The target is a bacterial group 1 truncated hemoglobin.

Target sequence: MAEQTLYERLGGTYGIGGAVDVLVDRLFANVSVNANEGVHAHHGDPANAPGYKFLVTAWTIEATGGPKCYPGQDMTKAHDQLAITSDQFDAVAFEIAATLNFLGVPGPEHREFMEIIESYRSQVVQA

Starting nanobody, numbered sequentially along the chain: QVQLQESGGGLVQPGGSLRLSCAASGTVFRYTDMGWYRQAPGKERELVASITMRGDTDYAESVEGRFTISRDNVKNTLYLQMNSLKPEDTAMYYCRDEYDGSWGQGTQVTVSS

Computed backbone of the complex, before any changes:
């Protein structure tokens, strides 16, 4: 039987878009995530939410094996001015994991997605 | 595939202490919530203690103040420190990955004089 991509198992574009919609709202409300001042500046303006949801959705589609559609900066460049610590990376990753659980994402898909997230730690963490 | 292996159980006198360990593999341990459960013969499996990936803990009323759950995200290990053990604590103890739903095989704790 042909194996589905993680993109397909997460419900493709519409499934990922819905999950990211929930995730970004939770990230914007998360006090630990907003403790970084550069991050807070982006999250503190609700006008940024639609663009951020679009970029995260597109990134997730591509990262999980869907179409190449992400138009933003690579993860290193996107974060190089933010001085993200490992603890701050953890705060975002924890919110992602909790959101997947809240949405009922099954264990295998949850684990596979969090492996992708963890693989980006070295590109994101600078401090 | 998540794999969980408990250890540290044994026979202990009332008032004694034991420390249970649960080694995790096949999972991104730091991103999951974990729990310790126990099951005495003829009873349902019950939650004893839980710890979130963020470190927030919760305890069953019957063990609060006596048991301490903790985790080591470097060693991918969950712990349960059990102090002031009572005969009522006699049970098979299991760890659980709360997001994956996987269980360990259990470790026996017997509190008897």
């Amino acid at each position: 039987m042909a194996e589905q991509t993680l993109y397909e198992r997460l419900g493709g574009t519409y499934g990922i878009g819905g999950a990211v919609d929930v995730l970004v709202d939770r990230l914007f409300a998360n006090v630990s995530v907003n403790a970084n001042e550069g991050v807070h500046a982006h999250h503190g303006d609700p006008a940024n939410a639609p663009g951020y949801k679009f970029l995260v959705t597109a990134w997730t589609i591509e990262a999980t094996g869907g179409p190449k559609c992400y138009p933003g900066q690579d993860m290193t460049k996107a974060h190089d001015q933010l001085a993200i610590t490992s603890d701050q990376f953890d705060a975002v990753a924890f919110e992602i994991a909790a959101t997947l659980n809240f949405l009922g994402v099954p264990g295998p898909e949850h684990r596979e997605f969090m492996e992708i997230i963890e693989s980006y730690r070295s590109q994101v963490v600078q401090a | 595939q998540v794999q969980l292996q408990e250890s540290g159980g044994g026979l202990v006198q009332p008032g004694g202490s034991l420390r249970l360990s649960c080694a995790a593999s096949g999972t991104v341990f730091r991103y999951t919530d974990m729990g310790w459960y126990r099951q005495a013969p003829g009873k349902e499996r019950e939650l004893v203690a839980s710890i979130t990936m963020r470190g927030d803990t919760d305890y069953a009323e019957s063990v609060e103040g006596r048991f301490t759950i903790s985790r080591d995200n470097v060693k991918n290990t969950l712990y349960l420190q059990m102090n002031s053990l009572k005969p009522e604590d006699t049970a098979m103890y299991y760890c659980r990955d709360e997001y994956d739903g996987s269980w360990g095989q259990g470790t026996q704790v017997t509190v008897s004089s």

All structures and binding effects described here come from computation, not from measurement.

## G26->K/Y31->F

Would you expect G26->K/Y31->F, both in the nanobody's CDR1, to destabilise the complex? Yes, the predicted loss is large, and no reliable bound structure emerges.

In the starting design, our first baseline, Y31 lies against the target's A93, F94, M114 and E118 and hydrogen bonds to E118 and R121. Phenylalanine lacks the hydroxyl for such bonds. Meanwhile, lysine puts a positive charge where G26 grazes the target's positive R111. Either mutation could be responsible.

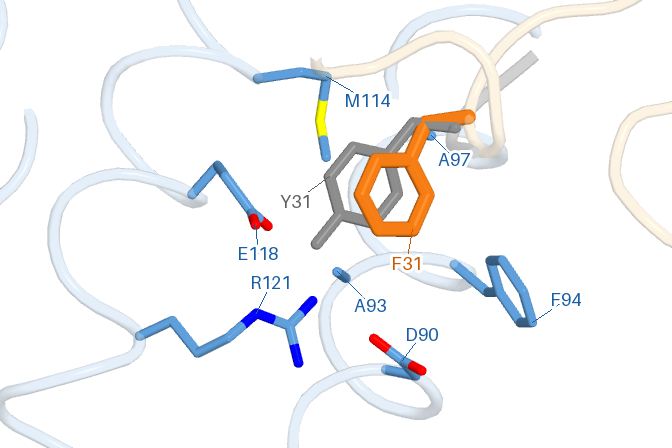
Y31->F near the target's F94, E118 and R121, with the old side chain gray, the new one orange and target residues blue. Each close-up shows one of several predicted models, with close polar atoms joined by dashes; the discussion ignores those that don't recur across predictions.

## G26->N/D100->E

Would G26->N/D100->E bind less well than the baseline? No, it is predicted to bind better.

N26 rests against the target's R111, which glycine only brushed. In CDR3, E100 keeps aspartate's salt bridge to that arginine and, being one carbon longer, also lies along it. The binder's V28 gains contact with the target's M114, although CDR2 loosens its hold on F94 and loses R54's salt bridge to E95. A closer fit around R111 seems to outweigh those losses, and this variant becomes the baseline.

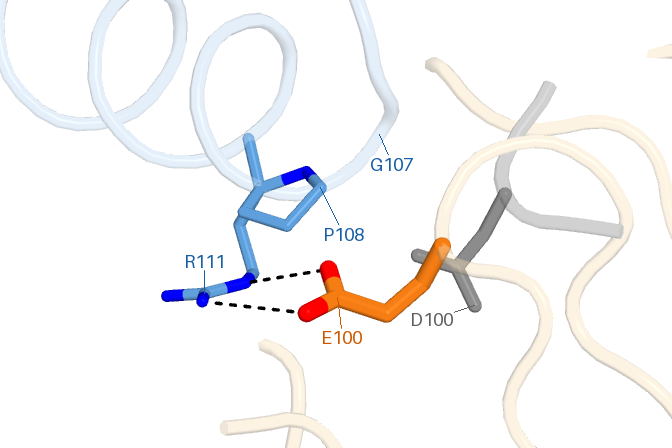
D100->E beside the target's G107, P108 and R111.

## R30->K/Y99->T

Does R30->K/Y99->T raise binding? It does, according to the prediction.

In CDR1, R30 forms a salt bridge with the target's D90. K30 bridges to both D90 and E118, while still sitting near the like charge of R121. In CDR3, the smaller T99 keeps tyrosine's contact with the target's H110 but gives up N101. The added salt bridge is a plausible source of the gain, though the mutations are not tested apart. Both carry forward.

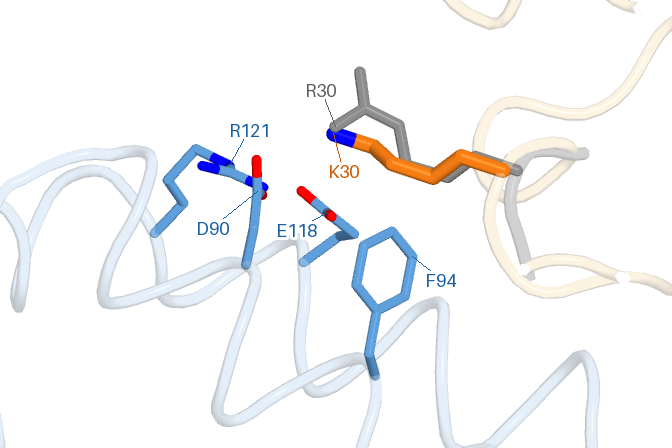
R30->K among the target's D90, F94, E118 and R121.

## Y31->S/R54->K

Is Y31->S/R54->K a gain, a loss or neutral for binding? It is a large predicted loss, with no credible docked arrangement.

The baseline's Y31 spans the target's A93, F94, A97, M114 and E118, and hydrogen bonds to the last. Serine has a hydroxyl but is far too short to cover that surface. R54, in CDR2, now only skims the target's F94, E95 and A98, and lysine preserves its charge, so the missing ring is the likelier cause.

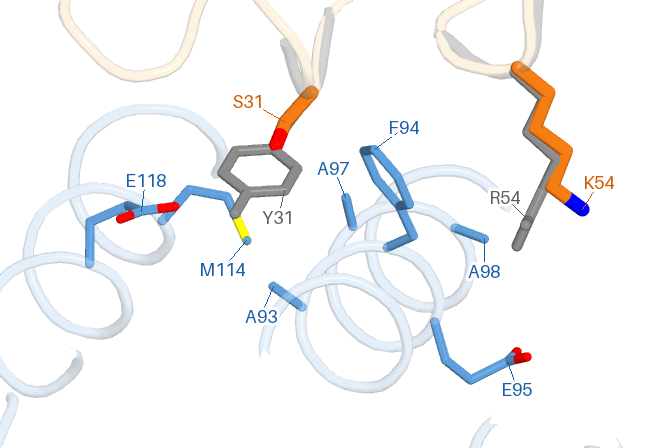
Y31->S/R54->K overlaid on the baseline's pose, near the target's F94, E95, M114 and E118.

## Y31->F/R54->L

Should Y31->F/R54->L destabilise the complex? Yes, the modelled complex is less stable.

F31 still meets the target's A93, F94 and M114, but loses A97 and E118, hydrogen bond included. The binder's K30 also loses its salt bridge to E118. L54 makes a hydrophobic contact with the target's F94, apparently too little to repay the weakened grip on that glutamate.

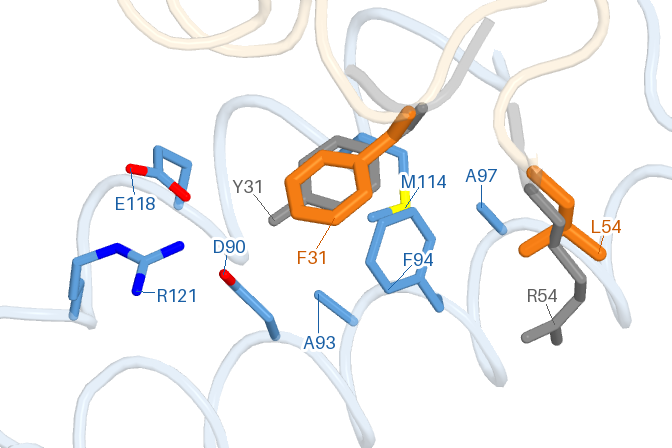
Y31->F/R54->L with the target's A93, F94, M114 and E118.

## R54->F/T99->N

Would R54->F/T99->N bind less well than the baseline? No, its computed binding is stronger.

F54 settles against the target's F94 and A98, a nonpolar patch that arginine scarcely reached and that should suit an aromatic ring. N99 trades threonine's contact with the target's H110 for glancing touches on N101, G107 and H110, while the neighboring E100 gains the target's P108. Improved packing at either end of the interface could contribute. This is the new baseline.

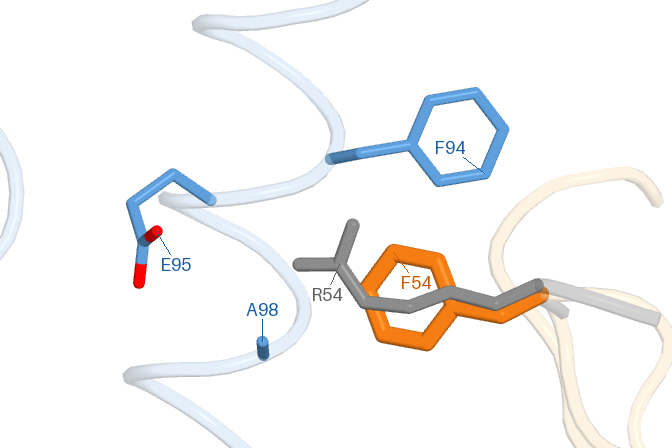
R54->F next to the target's F94, E95 and A98.

## K30->R/N99->W

Does K30->R/N99->W raise binding? It doesn't; predicted binding falls sharply.

R30 keeps the salt bridge to the target's D90 but loses lysine's bridge to E118 and its contact with F94. W99 presses against the target's N101 and H110, yet the binder's V28 loses R111 and E100 loses G107. The bulky tryptophan may nudge its neighbors out of place, on top of the cost of a lost salt bridge.

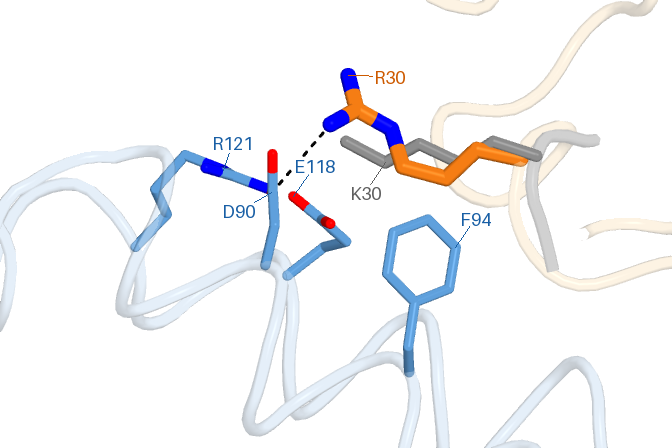
K30->R among the target's D90, F94, E118 and R121.

## Y31->F/D33->E

Gain, loss or neutral for Y31->F/D33->E? The prediction is a loss.

F31 retains all of tyrosine's hydrophobic partners on the target, A93, F94, A97 and M114, but lets go of E118. In CDR1, E33 only grazes the target's N101, as aspartate did, and the binder's N99 gains a hydrogen bond to N101. With the ring still seated, suspicion falls on the missing hydroxyl, although E33 may share the blame.

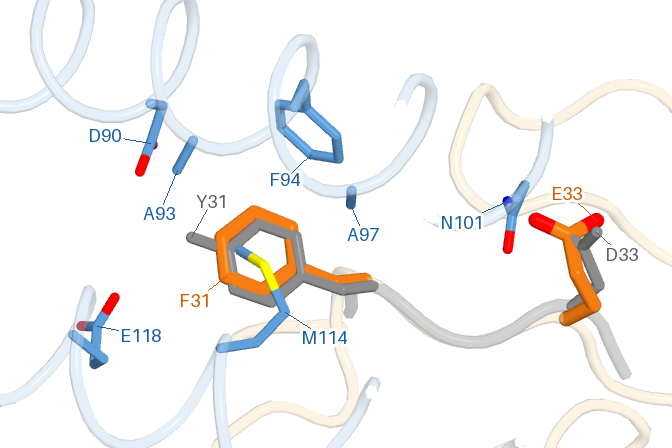
Y31->F/D33->E near the target's F94, N101, M114 and E118.

## N26->D/E100->Q

Would you expect N26->D/E100->Q to destabilise the complex? Yes, it is likely to be much less stable.

The negative charge facing the target's R111 moves from one loop to another. D26 gains a salt bridge in place of asparagine's packing, while Q100 loses glutamate's salt bridge and its contact with the target's P108. Q100 does hydrogen bond to the backbone of G107, but the result suggests that charge serves better at position 100 than at 26.

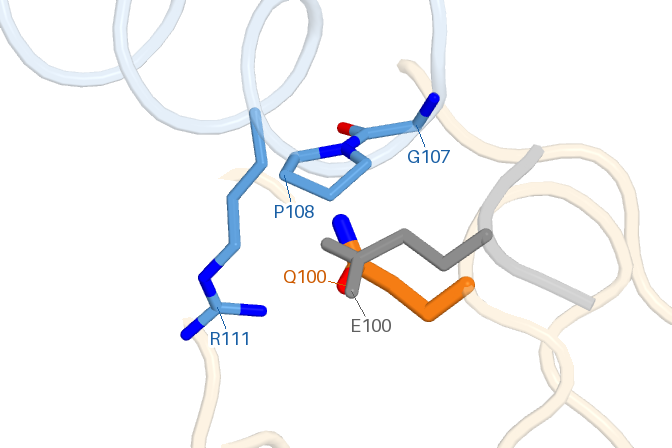
E100->Q beside the target's G107, P108 and R111.

## V28->D/N99->T

Would V28->D/N99->T bind less well than the baseline? Yes, far less well by prediction, and its position on the target cannot be modelled with confidence.

V28, in CDR1, nestles among the target's R111, M114, E115 and E118. Aspartate would put a negative charge against a methionine and two glutamates. N99 makes only light contacts, and threonine served there in an earlier baseline, so V28->D is the stronger suspect.

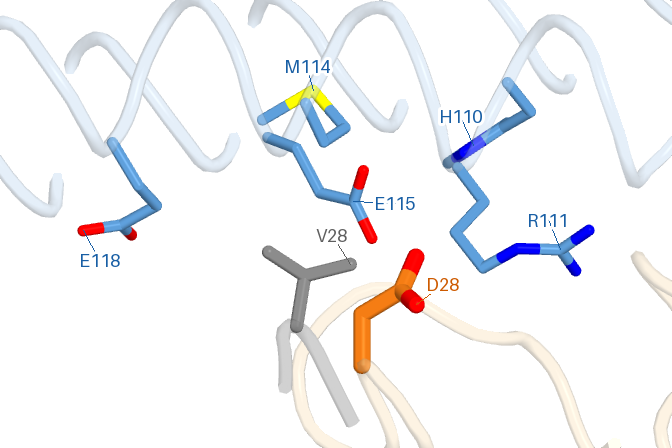
V28->D among the target's R111, M114, E115 and E118.

## Y31->S/N99->D

Does Y31->S/N99->D raise binding? It doesn't; computed binding drops steeply, leaving no dependable bound structure.

Serine again removes the ring that covers the target's surface from A93 to M114. D99 adds a charge near the target's N101, G107 and H110, with unknown effect. Two different pairings giving the same result point toward Y31->S.

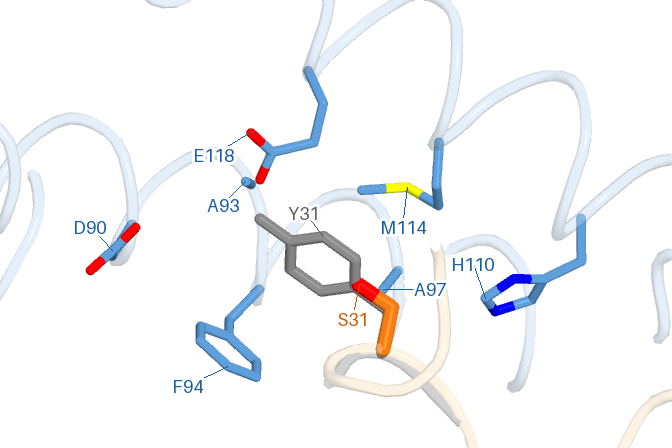
Y31->S overlaid on the baseline's pose, facing the target's A93, F94, A97, M114 and E118.

## Y31->H/F54->Y

Is Y31->H/F54->Y a gain, a loss or neutral? It is modelled as a large loss.

H31 keeps the target's A93, F94, A97 and M114 but no longer reaches E118, and the binder's V28 loses E118 too. Y54 holds the target's F94 but not A98. Both sites stay aromatic, so a ring alone seems insufficient: histidine is shorter than tyrosine, and the new hydroxyl at 54 may sit poorly on a nonpolar patch.

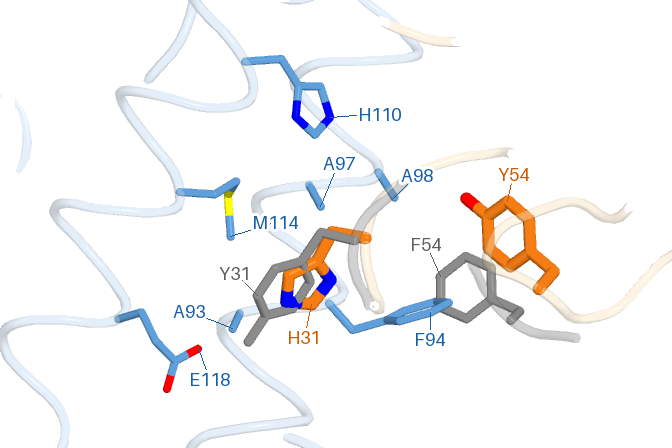
Y31->H/F54->Y with the target's F94, A97, A98, M114 and E118.

## T27->N/M53->I

Should T27->N/M53->I destabilise the complex? Yes, its predicted stability declines.

In CDR2, I53 meets the same target residues as methionine: F94, A97 and A98. In CDR1, N27 brushes the target's E115 and E118, where threonine brushed only E115. These contacts hardly explain the result. The clue lies at the binder's V28, which loses R111 and E118, perhaps through a small shift of the loop.

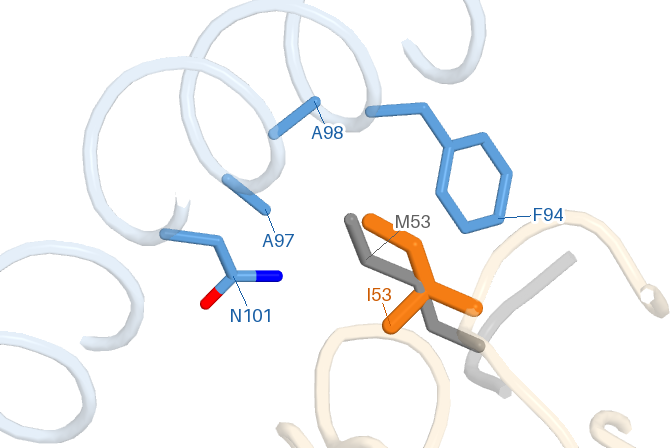
M53->I against the target's F94, A97 and A98.

## Y31->K/E100->L

Would Y31->K/E100->L bind less well than the baseline? Yes, it is expected to bind much more weakly, and no trustworthy complex is found.

Lysine could in principle pair with the target's E118, but it replaces a flat ring with a charged chain on a mostly hydrophobic surface. Leucine cannot form E100's salt bridge to the target's R111. Two anchors change at once, so their costs cannot be separated.

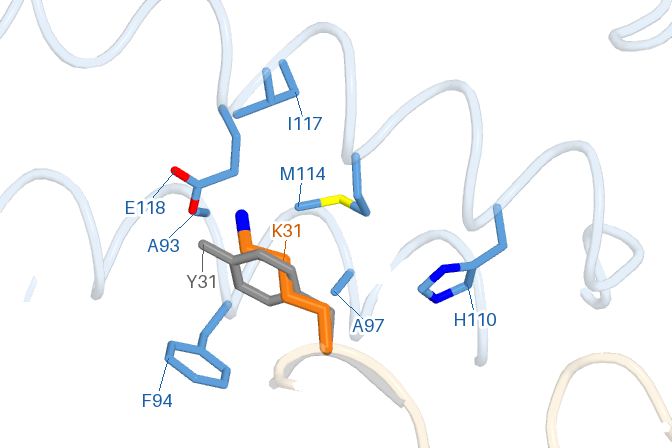
Y31->K overlaid on the baseline's pose, near the target's F94, M114 and E118.

## Y31->D/F54->W

Does Y31->D/F54->W raise binding? It doesn't; the predicted drop is severe, and the binding geometry is left uncertain.

Aspartate strips away Y31's ring and would bring a like charge toward the target's E118. Tryptophan may be too large for F54's spot on the target's F94 and A98, but with such a drastic partner mutation we learn little about it.

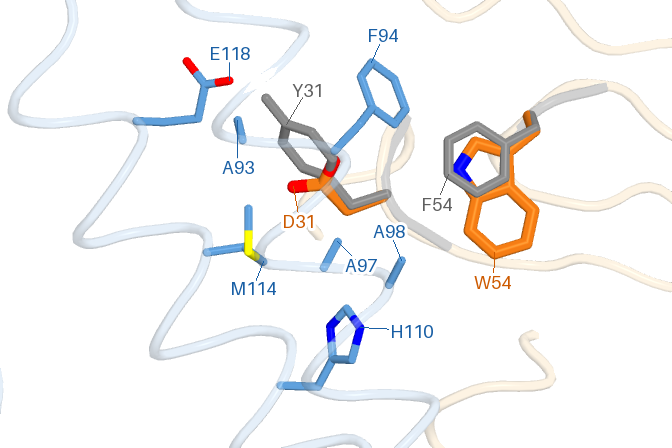
Y31->D/F54->W overlaid on the baseline's pose, near the target's F94, A98, M114 and E118.

## N26->G/D33->E

Gain, loss or neutral for N26->G/D33->E? Computation gives a loss.

G26 only skims the target's R111 and E115, whereas asparagine rested on R111. The binder's V28 loses R111 and M114, and E100 loses its packing against R111, suggesting that N26 helps seat this whole cluster. E33 again stays at the fringe of the target's N101, with N99 gaining a hydrogen bond there, and a cost from E33 cannot be excluded.

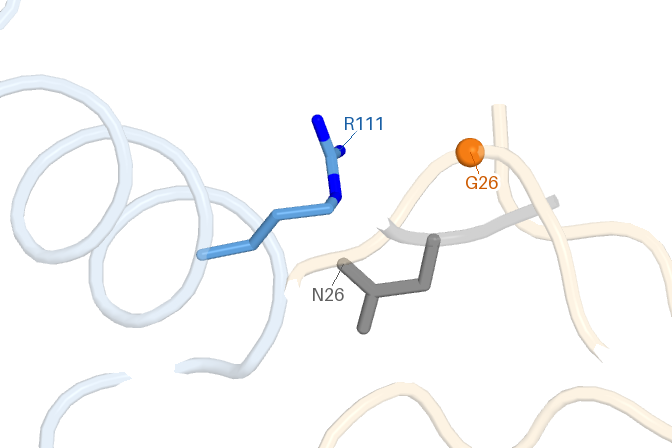
N26->G beside the target's R111.

## N99->L/E100->D

Would you expect N99->L/E100->D to destabilise the complex? Yes, it is likely destabilised by a wide margin.

L99 makes fuller contact than asparagine, meeting the target's G107, H110 and R111. D100 keeps the salt bridge to R111 but loses glutamate's packing along G107, P108 and R111, and the binder's V28 loses E118. The charge alone appears not to be enough, and extra contact from position 99 does not rescue the pair.

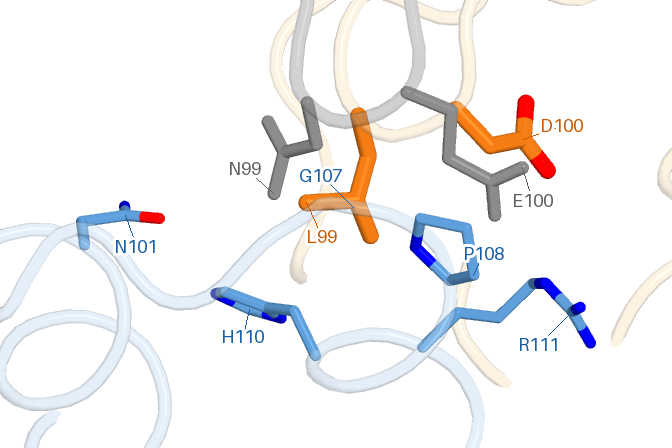
N99->L/E100->D near the target's G107, P108, H110 and R111.

## What this target wants

The best design carries G26->N/R30->K/R54->F/Y99->N/D100->E. It is predicted to bind far better than the starting nanobody, with moderate confidence in the modelled interface.

Final sequence: QVQLQESGGGLVQPGGSLRLSCAASNTVFKYTDMGWYRQAPGKERELVASITMFGDTDYAESVEGRFTISRDNVKNTLYLQMNSLKPEDTAMYYCRDENEGSWGQGTQVTVSS

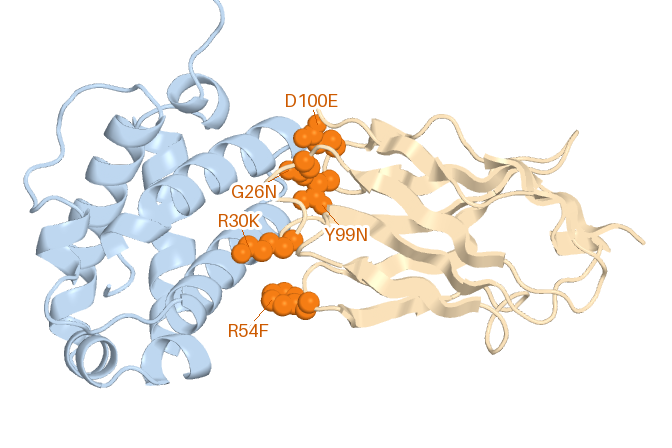
The final complex, with the target pale blue, the binder pale orange and side chains that differ from the start as orange spheres.

The predictions favor a hydrophobic center flanked by well-placed charges on the target's helical face. At the center is the binder's Y31, its ring against the target's A93, F94, A97 and M114 and its hydroxyl available to E118. Every variant replacing it fares worse, even with phenylalanine. Around it, the favored side chains are a small nonpolar V28 against the target's M114, and hydrophobic M53 and F54 over F94 and A98.

On one flank, the predictions favor lysine at binder position 30, bridging the target's D90 and E118. On the other, they favor glutamate at 100, which both pairs with and lies along the target's R111, supported by a neutral N26. Position 99 does well with a modest polar residue.

The things to avoid appear to be charge at 26, 28 or 31, a shorter or uncharged residue at 100, a large hydrophobic residue at 99, and anything that loosens the hold on the target's E118. Because the mutations come in pairs, each of these preferences remains an inference.